Client: What part of my target, a TetR/AcrR family transcriptional regulator from Sneathiella, does this antibody Fv cover?

Target: MARPREFNIDDALEGAMQIFWKNGYGATNLPDLLKSMNITRGSFYKAFGDKKSVYIEALKRYDQIHIKSAVTLLEDEKAGTNIERLSTLFSNSINDDMPREERRGCLMCNAMVELGPTDAVVARLTSKMYASIQRAIVSALIENREACELTRKNLNEKSVILTNLYFGSHAISKSGQPAPNWSTLIQAIIGENST

Starting Fv: VH: EVQLVESGGGLIQPGGSLRLSCSASEFKISGSEMTWVRQAPGKGLEWVSIIFGRGVKFYADSVKGRFSISRDDSRNTLYLQMNSLRAEDTAVYYCARLDPGVIFSDDDSGEQIWGQGTMVTVSS VL: QSALTQPPSASGSPGQSVTISCTGTRSDFGSYDDFSWYQQHPGKAPKLIISEDGKRASGVPARFSGSKSGNRASLTVSGLQTEDEADYYCSSDDVSPTMRVFGTGTKVTVL

Computed backbone of the complex, before any changes:
Amino acid sequence: MARPREFNIDDALEGAMQIFWKNGYGATNLPDLLKSMNITRGSFYKAFGDKKSVYIEALKRYDQIHIKSAVTLLEDEKAGTNIERLSTLFSNSINDDMPREERRGCLMCNAMVELGPTDAVVARLTSKMYASIQRAIVSALIENREACELTRKNLNEKSVILTNLYFGSHAISKSGQPAPNWSTLIQAIIGENST
Amino acid sequence: EVQLVESGGGLIQPGGSLRLSCSASEFKISGSEMTWVRQAPGKGLEWVSIIFGRGVKFYADSVKGRFSISRDDSRNTLYLQMNSLRAEDTAVYYCARLDPGVIFSDDDSGEQIWGQGTMVTVSS
Amino acid sequence: QSALTQPPSASGSPGQSVTISCTGTRSDFGSYDDFSWYQQHPGKAPKLIISEDGKRASGVPARFSGSKSGNRASLTVSGLQTEDEADYYCSSDDVSPTMRVFGTGTKVTVL
């Protein structure tokens, strides 16, 4: 049987990202992975080599689409004040309108917990994504002194708290817990009122 | 300005222990991805150990169980504890900052920083 | 030993181009993450010249460029100069195992 060797690699990686995001690395077997990617086993091995290599590419795709989108939101001064942009970012971590069974958390966070302690490639990729978000949060915190009176005092500690809260909220979202008032919570963490 | 300085190398007999130190100037080691790389005389480079900004550690198979990477944030110093040393551990040991994470100082360009290396000789 | 193979040497005259390959020993795709390149002069520490994203590191001359296709990476030095005489190493994460590796190294000689 003649078979096409060409397939859309972006569509295949999107499928892989979605099933790894839903089920995690260990719980995704090869038949379900191939089905989600919509490719043959032969094409999979020729193009990707193994499950781990596809998982790494799925993480990179998540970074390029979702982490970059979050960074762009925080950097877009036309999207609102820094507090408003931070509140919007955090609202994406817990969506009260989304059914609990459809909440997948954050693929980066899921990878960091599942494989980060034992896989150096995953540890590096997730550390870079974490740093990308933290840098964007720091930029938003020190943006325009009139919107925030925060100086450099405790900036590192506040950025770590906010970054960990952001990623931690993705993990907690799976429990069905309602979203807090993010604006109020963020202002409490930075320790000052906007004027 | 921003620099790393290794120390603690020397001559040691097989089976001995040695602790290397890497002192950082004008940046905080906390939050940075740090590594040890070694190079045996006349040979290529080898990654030895990595510690990420969040504290997760990794080791090359050749040193796993014998070497331990750590850092002391209060002293701003990276360490490599080397136990059960073997002749094949003879090398120049470099420390490096691969990724600063977040840069809080205007004087830090964020580039990789390497030390000058310290020589470890394991010989009977 | 190393899963990344480089030619042991390469040479060129000043002004010429030299290209160094870095090839994984595993299959055509997927065994290695992105590639970086290091330059090392005798008695000196390595210096990053091409980062994993394919960009030149800060302060690296424009004559250095990197490319990647599958498990193969290339470093090109165009307009070779005498100070480019050094050892060059590629590096990547070996996805199996989970630790970084250096290539076997290439000594570049300027004739």

Consultant: A mostly helical surface, with charged side chains among hydrophobic patches, plus a short loop. All structures and binding outcomes here are computed estimates; none has been measured. Numbering runs sequentially along each chain. Binder residues carry VH or VL, and unmarked residues are the target's.

Client: Would F to W at position 104 in VH, with F to W at 29 and R to K at 100 in VL, hurt binding?

Consultant: Yes, it's predicted to hurt. VH W104 keeps the hydrophobic contacts with V138 and L155, but the pose shifts and VL W29 loses the phenylalanine's packing against A47 and F48. That loss may outweigh moving VL R100's positive charge away from R124.

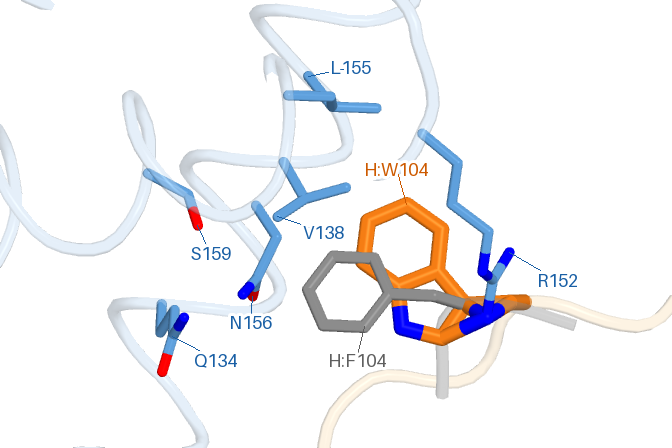
VH F to W at position 104 near V138, R152, L155 and N156, with the old side chain gray, the new orange and target residues blue. Here and below, any dashes link polar atoms that lie close in one sampled model; the text follows the consensus of the predictions, so the two can differ.

Client: Should I expect D to S at position 33, D to T at 34 and T to P at 98, all in VL, to change binding?

Consultant: Yes, predicted binding is far worse, and no reliable pose emerges. Both aspartates form salt bridges with K60 in the parent, so removing them together may be costly, though the proline could also distort CDR-L3.

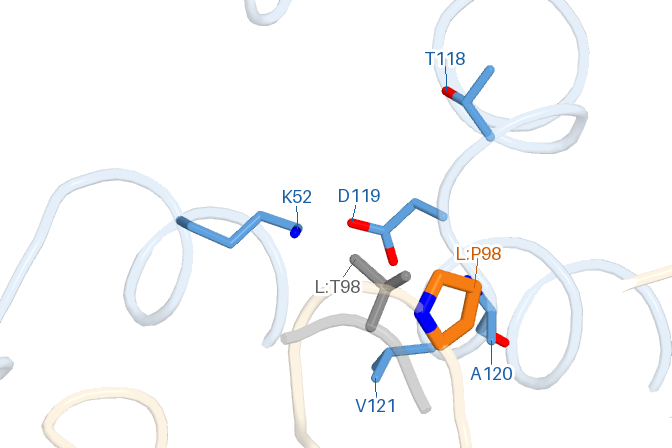
VL T to P at position 98, laid onto the parent's pose near T118, D119, A120 and V121.

Client: Would you keep or drop the VL mutant with D to T at position 94, V to I at 95 and R to I at 100?

Consultant: Keep it; predicted binding improves, so it becomes the parent. In a shifted pose, VL T94 hydrogen-bonds to K60 and packs against L125, where the aspartate made no lasting contact. VL I95 loses a backbone bond to K52, while VL I100 removes a positive charge beside R124. Less repulsion and new packing plausibly both help.

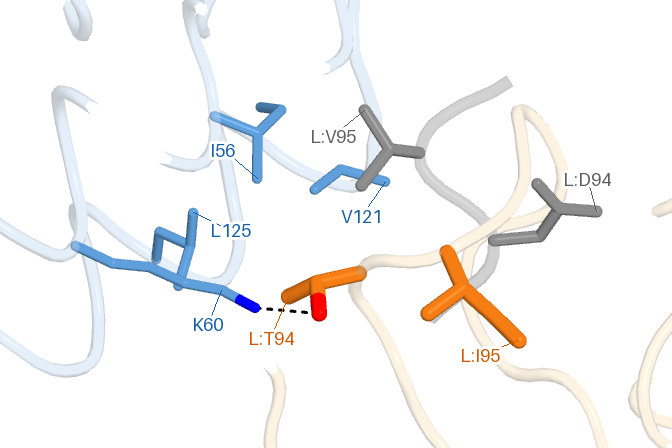
VL D to T at position 94 and V to I at 95 near I56, K60, V121 and L125, with the old binder laid onto the new pose.

Client: With D to Y at position 99 and G to K at 101 in VH, plus D to E at 93 in VL, is it less sticky?

Consultant: Yes, less sticky in the predictions. VL E93 preserves the salt bridges to R124 and K128, and VH Y99 packs against R124. But VH K101 loses the glycine's backbone bond to R135, and VH F104 leaves L155 and N156. Adding positive charge near this basic helix may be unfavorable.

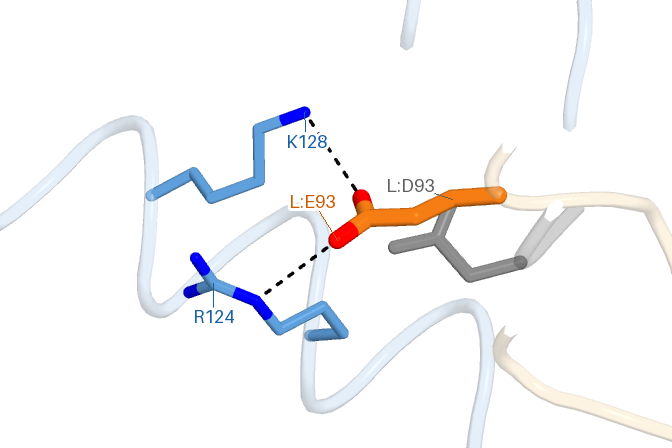
VL D to E at position 93 beside R124 and K128.

Client: Does L to N at position 98 in VH hold the target more firmly than the parent?

Consultant: No, less firmly, as modelled. The leucine has no stable target contact and the asparagine only grazes R124, yet the pose moves, separating VH F104 from V138 and VH D106 from R152. The leucine probably supports CDR-H3 from within.

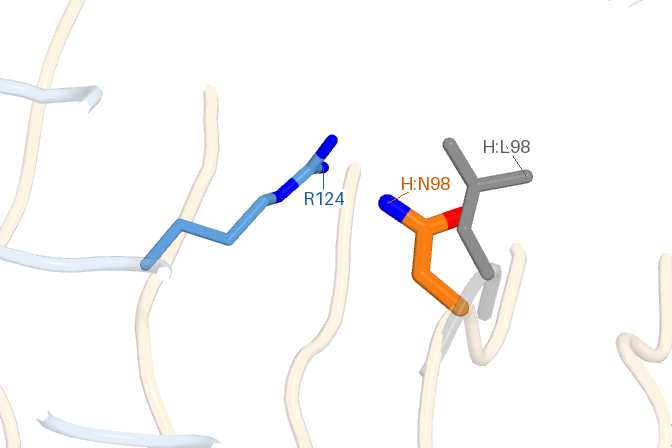
VH L to N at position 98 near R124.

Client: Would F to M at position 52, V to I at 56 and F to P at 58, all in VH, hurt?

Consultant: No, likely no real effect on predicted binding, so the parent stays. VH M52 still packs against R124 and VH I56 brushes A123, but VH P58 abandons the ring's contacts with the P117 to A120 stretch and A123. New contacts elsewhere, including VL Y32 with D10, may compensate.

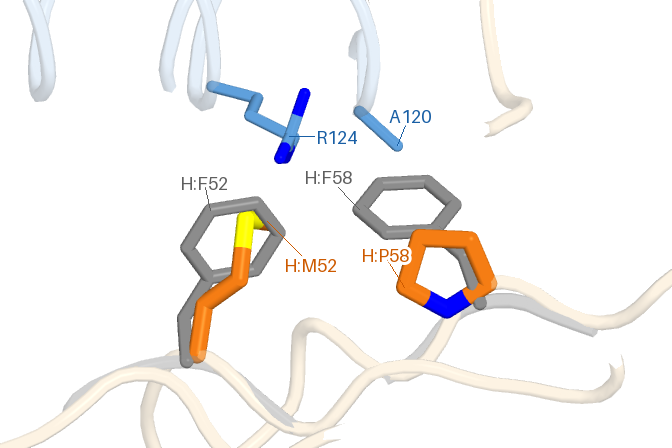
VH F to P at position 58 and F to M at 52 near A120 and R124, with the old binder laid onto the new pose.

Client: Should V to T at position 102 in VH, with D to E at 28 and S to T at 96 in VL, leave binding intact?

Consultant: Expect a change for the worse. VH V102 packs against A131, Q134 and R135; the similarly sized but polar threonine retains only Q134, suggesting this spot prefers a nonpolar group. VL E28 also loses packing with A47, while VL T96, like the serine, just skims V121.

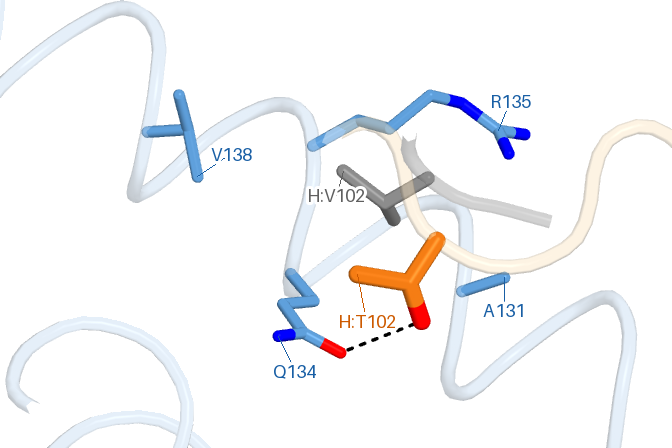
VH V to T at position 102 near A131, Q134 and R135.

Client: Keep or drop G to R at position 30 in VL?

Consultant: Either way; predicted binding hardly shifts, and the parent stands. The arginine packs against E57, which the glycine only grazes, but forms no salt bridge despite the opposite charges.

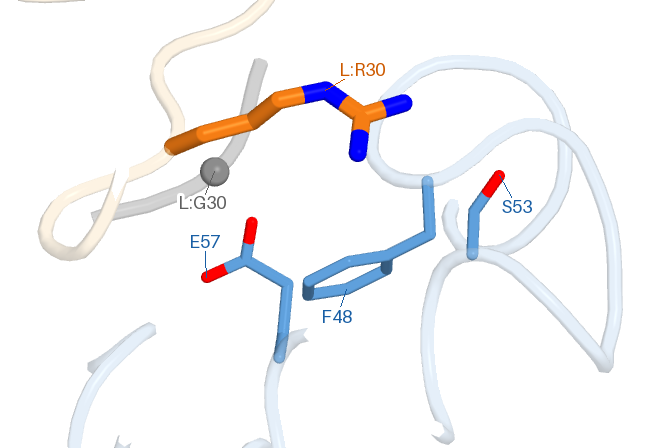
VL G to R at position 30 near F48, S53 and E57.

Client: Does S to I at position 96 in VL make it less sticky?

Consultant: Yes, far less by prediction, with no convincing pose. The serine only brushes V121, so contacts don't explain this. Perhaps CDR-L3 cannot accommodate a bulky hydrophobic side chain here.

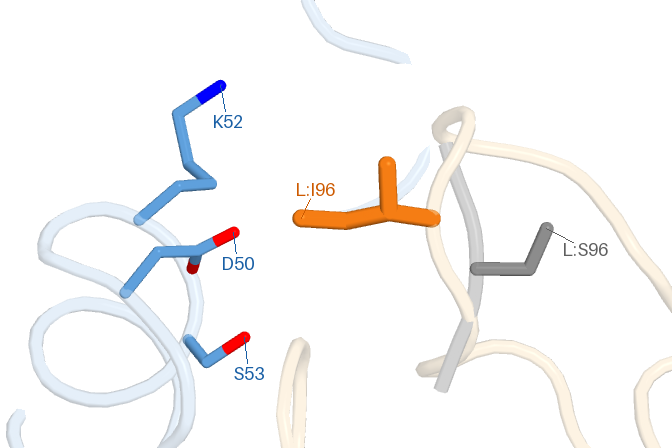
VL S to I at position 96, laid onto the parent's pose near D50, K52 and S53.

Client: Is the target held more firmly with R to T at position 54 in VH, plus G to V at 30 and Y to L at 32 in VL?

Consultant: No, the predicted hold is weaker. VH T54 gives up only glancing contacts, and VL V30 gains packing against R5, I9 and A47. However, VL L32 loses the tyrosine's hydrogen bond to R61 and packing against Q64, and VH V102 slips from A131 and R135. No single mutation can be blamed.

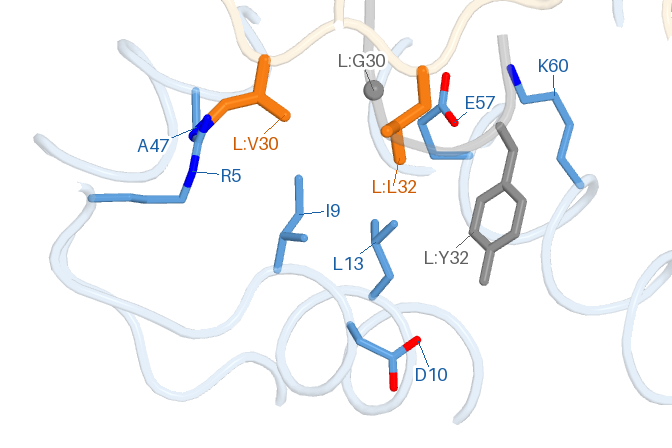
VL Y to L at position 32 and G to V at 30 near I9, L13, A47, E57 and K60.

Client: Would F to Y at position 58 in VH, with D to N at 93 in VL, hurt?

Consultant: Yes, it's predicted to hurt badly, leaving no dependable pose. Asparagine lacks the charge VL D93 uses to pair with R124 and K128, a plausible cause. The tyrosine's added hydroxyl might also crowd the P117 loop.

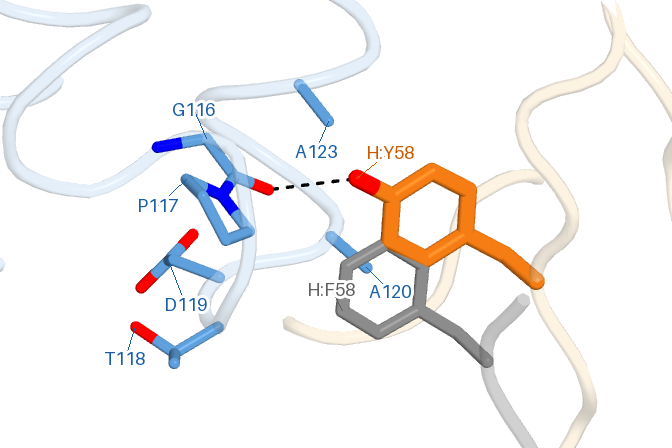
VH F to Y at position 58 beside P117, T118, D119, A120 and A123.

Client: Should M to P at position 99 in VL leave binding intact or change it?

Consultant: Change it for the better, by prediction, making this the parent. VL P99 keeps the methionine's packing against A120 and replaces its packing against R124 with a backbone hydrogen bond. Proline's rigidity may position that backbone well. The gain comes despite VL D33 and VL T94 losing their bonds to K60.

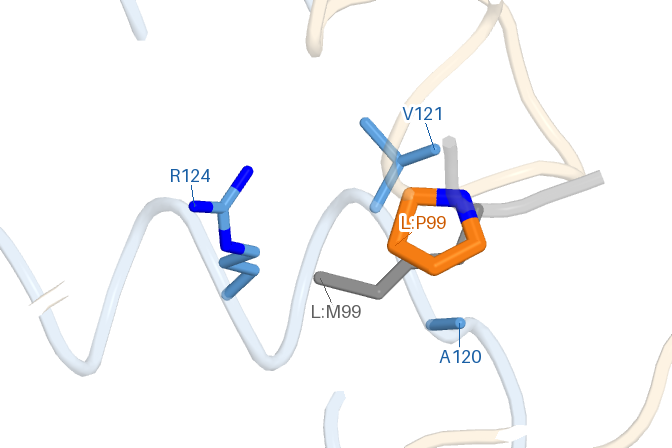
VL M to P at position 99 beside A120, V121 and R124.

Client: Keep or drop F to W at position 29, P to V at 97 and P to T at 99, all in VL?

Consultant: Drop it; predicted binding suffers greatly and the pose is uncertain. VL F29 and VL P97 touch the target only lightly, whereas VL P99 bonds to R124. Removing both prolines may loosen CDR-L3, though the larger tryptophan could contribute.

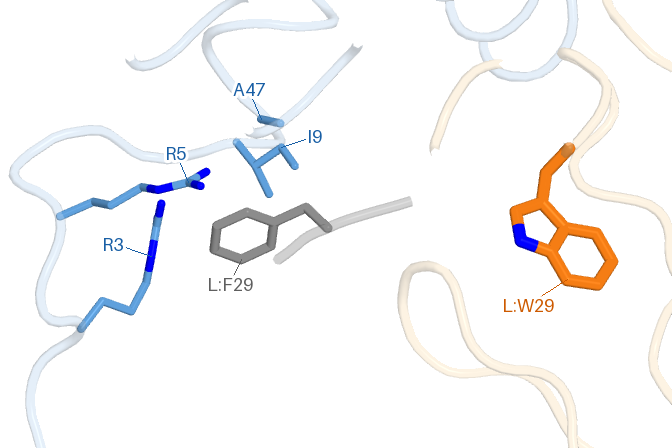
VL F to W at position 29, laid onto the parent's pose near R3, R5, I9 and A47.

Client: Is it less sticky with D to Q at position 106 in VH, plus F to L at 29 and T to M at 98 in VL?

Consultant: Yes, much less, as computed. Neutral VH Q106 loses the salt bridge to R152, the clearest suspect. VL L29 loses a faint contact with A47, and VL M98, much like the threonine, merely skims V121.

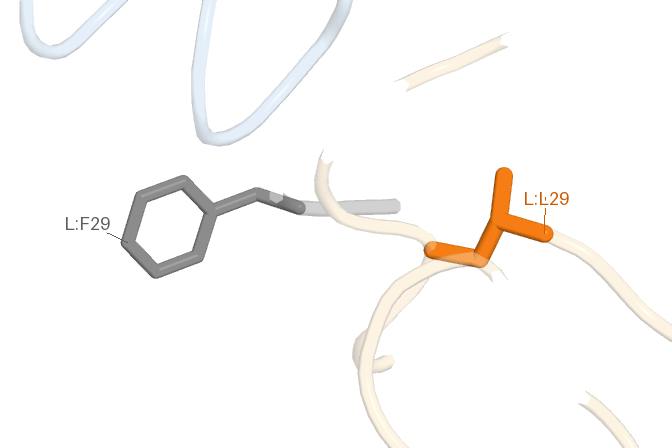
VL F to L at position 29, with the old binder laid onto the new pose and no target residue close enough to draw.

Client: Does D to W at position 99 in VH, with Y to D at 32 in VL, give a firmer hold?

Consultant: No, about as firm in the predictions, so the parent stays. VH W99 packs against R124 instead of K128. VL D32 bonds to K60 through its backbone but sheds the tyrosine's contacts with L13, R61 and Q64. The contacts don't explain why that costs so little.

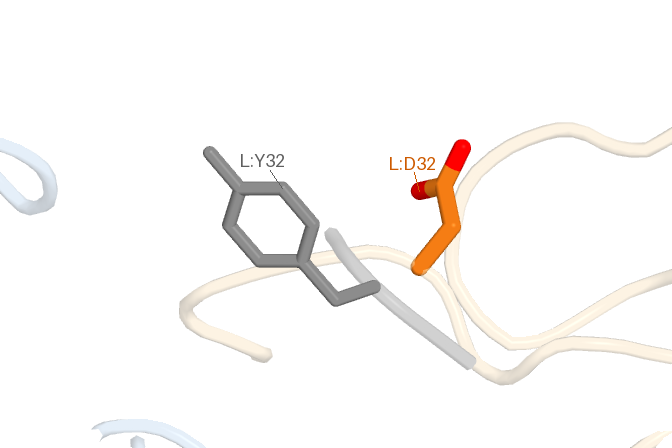
VL Y to D at position 32, with the old binder laid onto the new pose and no target residue close enough to draw.

Client: Would D to S at position 33 and P to G at 97, both in VL, hurt?

Consultant: No, they're predicted to help, and both are kept. VL S33 removes a negative charge beside E57 and hydrogen-bonds to K60, plausibly easing repulsion. VL G97 still just brushes V121, and VH D99 gains a salt bridge to R124. The same serine appeared in an earlier, much poorer mutant, so context evidently matters.

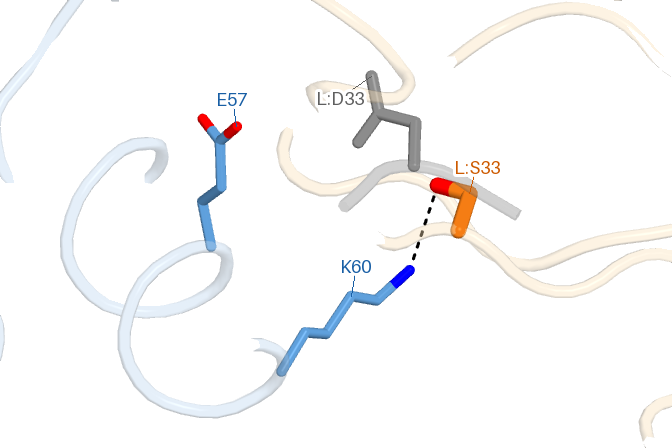
VL D to S at position 33 beside E57 and K60.

Client: Which design comes out best overall?

Consultant: That last mutant, with a confident modelled interface and far better predicted binding than the start. It carries VL S33, T94, I95, G97, P99 and I100, with VH unchanged.

Final Fv: VH: EVQLVESGGGLIQPGGSLRLSCSASEFKISGSEMTWVRQAPGKGLEWVSIIFGRGVKFYADSVKGRFSISRDDSRNTLYLQMNSLRAEDTAVYYCARLDPGVIFSDDDSGEQIWGQGTMVTVSS VL: QSALTQPPSASGSPGQSVTISCTGTRSDFGSYSDFSWYQQHPGKAPKLIISEDGKRASGVPARFSGSKSGNRASLTVSGLQTEDEADYYCSSDTISGTPIVFGTGTKVTVL

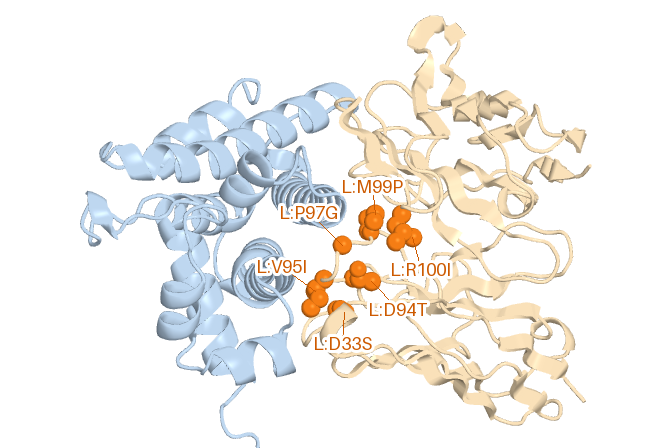
The final complex, with the target pale blue, the binder pale orange and side chains differing from the start as orange spheres.

Client: So what does this target want from a binder?

Consultant: The predictions favor acidic partners for its basic residues: VH E33 and VH D99 for R124, VL E52 for K128, VH D106 for R152 and VL D93, in the final pose, for K60. Where K60 neighbors E57, they favor a neutral hydrogen bonder such as VL S33. Nonpolar VH V102 and VH F104 suit the patch from Q134 and R135 to V138 and L155, while VL P99 presents its backbone to R124. The rings of VH F58 and VL Y32 make broad contact but appear replaceable in some combinations.

The predictions argue against like charges near R124 or E57, neutralizing VL D93 or VH D106, and replacing VL F29, although these lessons come from combined mutations. Single mutations warn against isoleucine at VL 96 and asparagine at VH 98, positions that matter despite making little direct contact.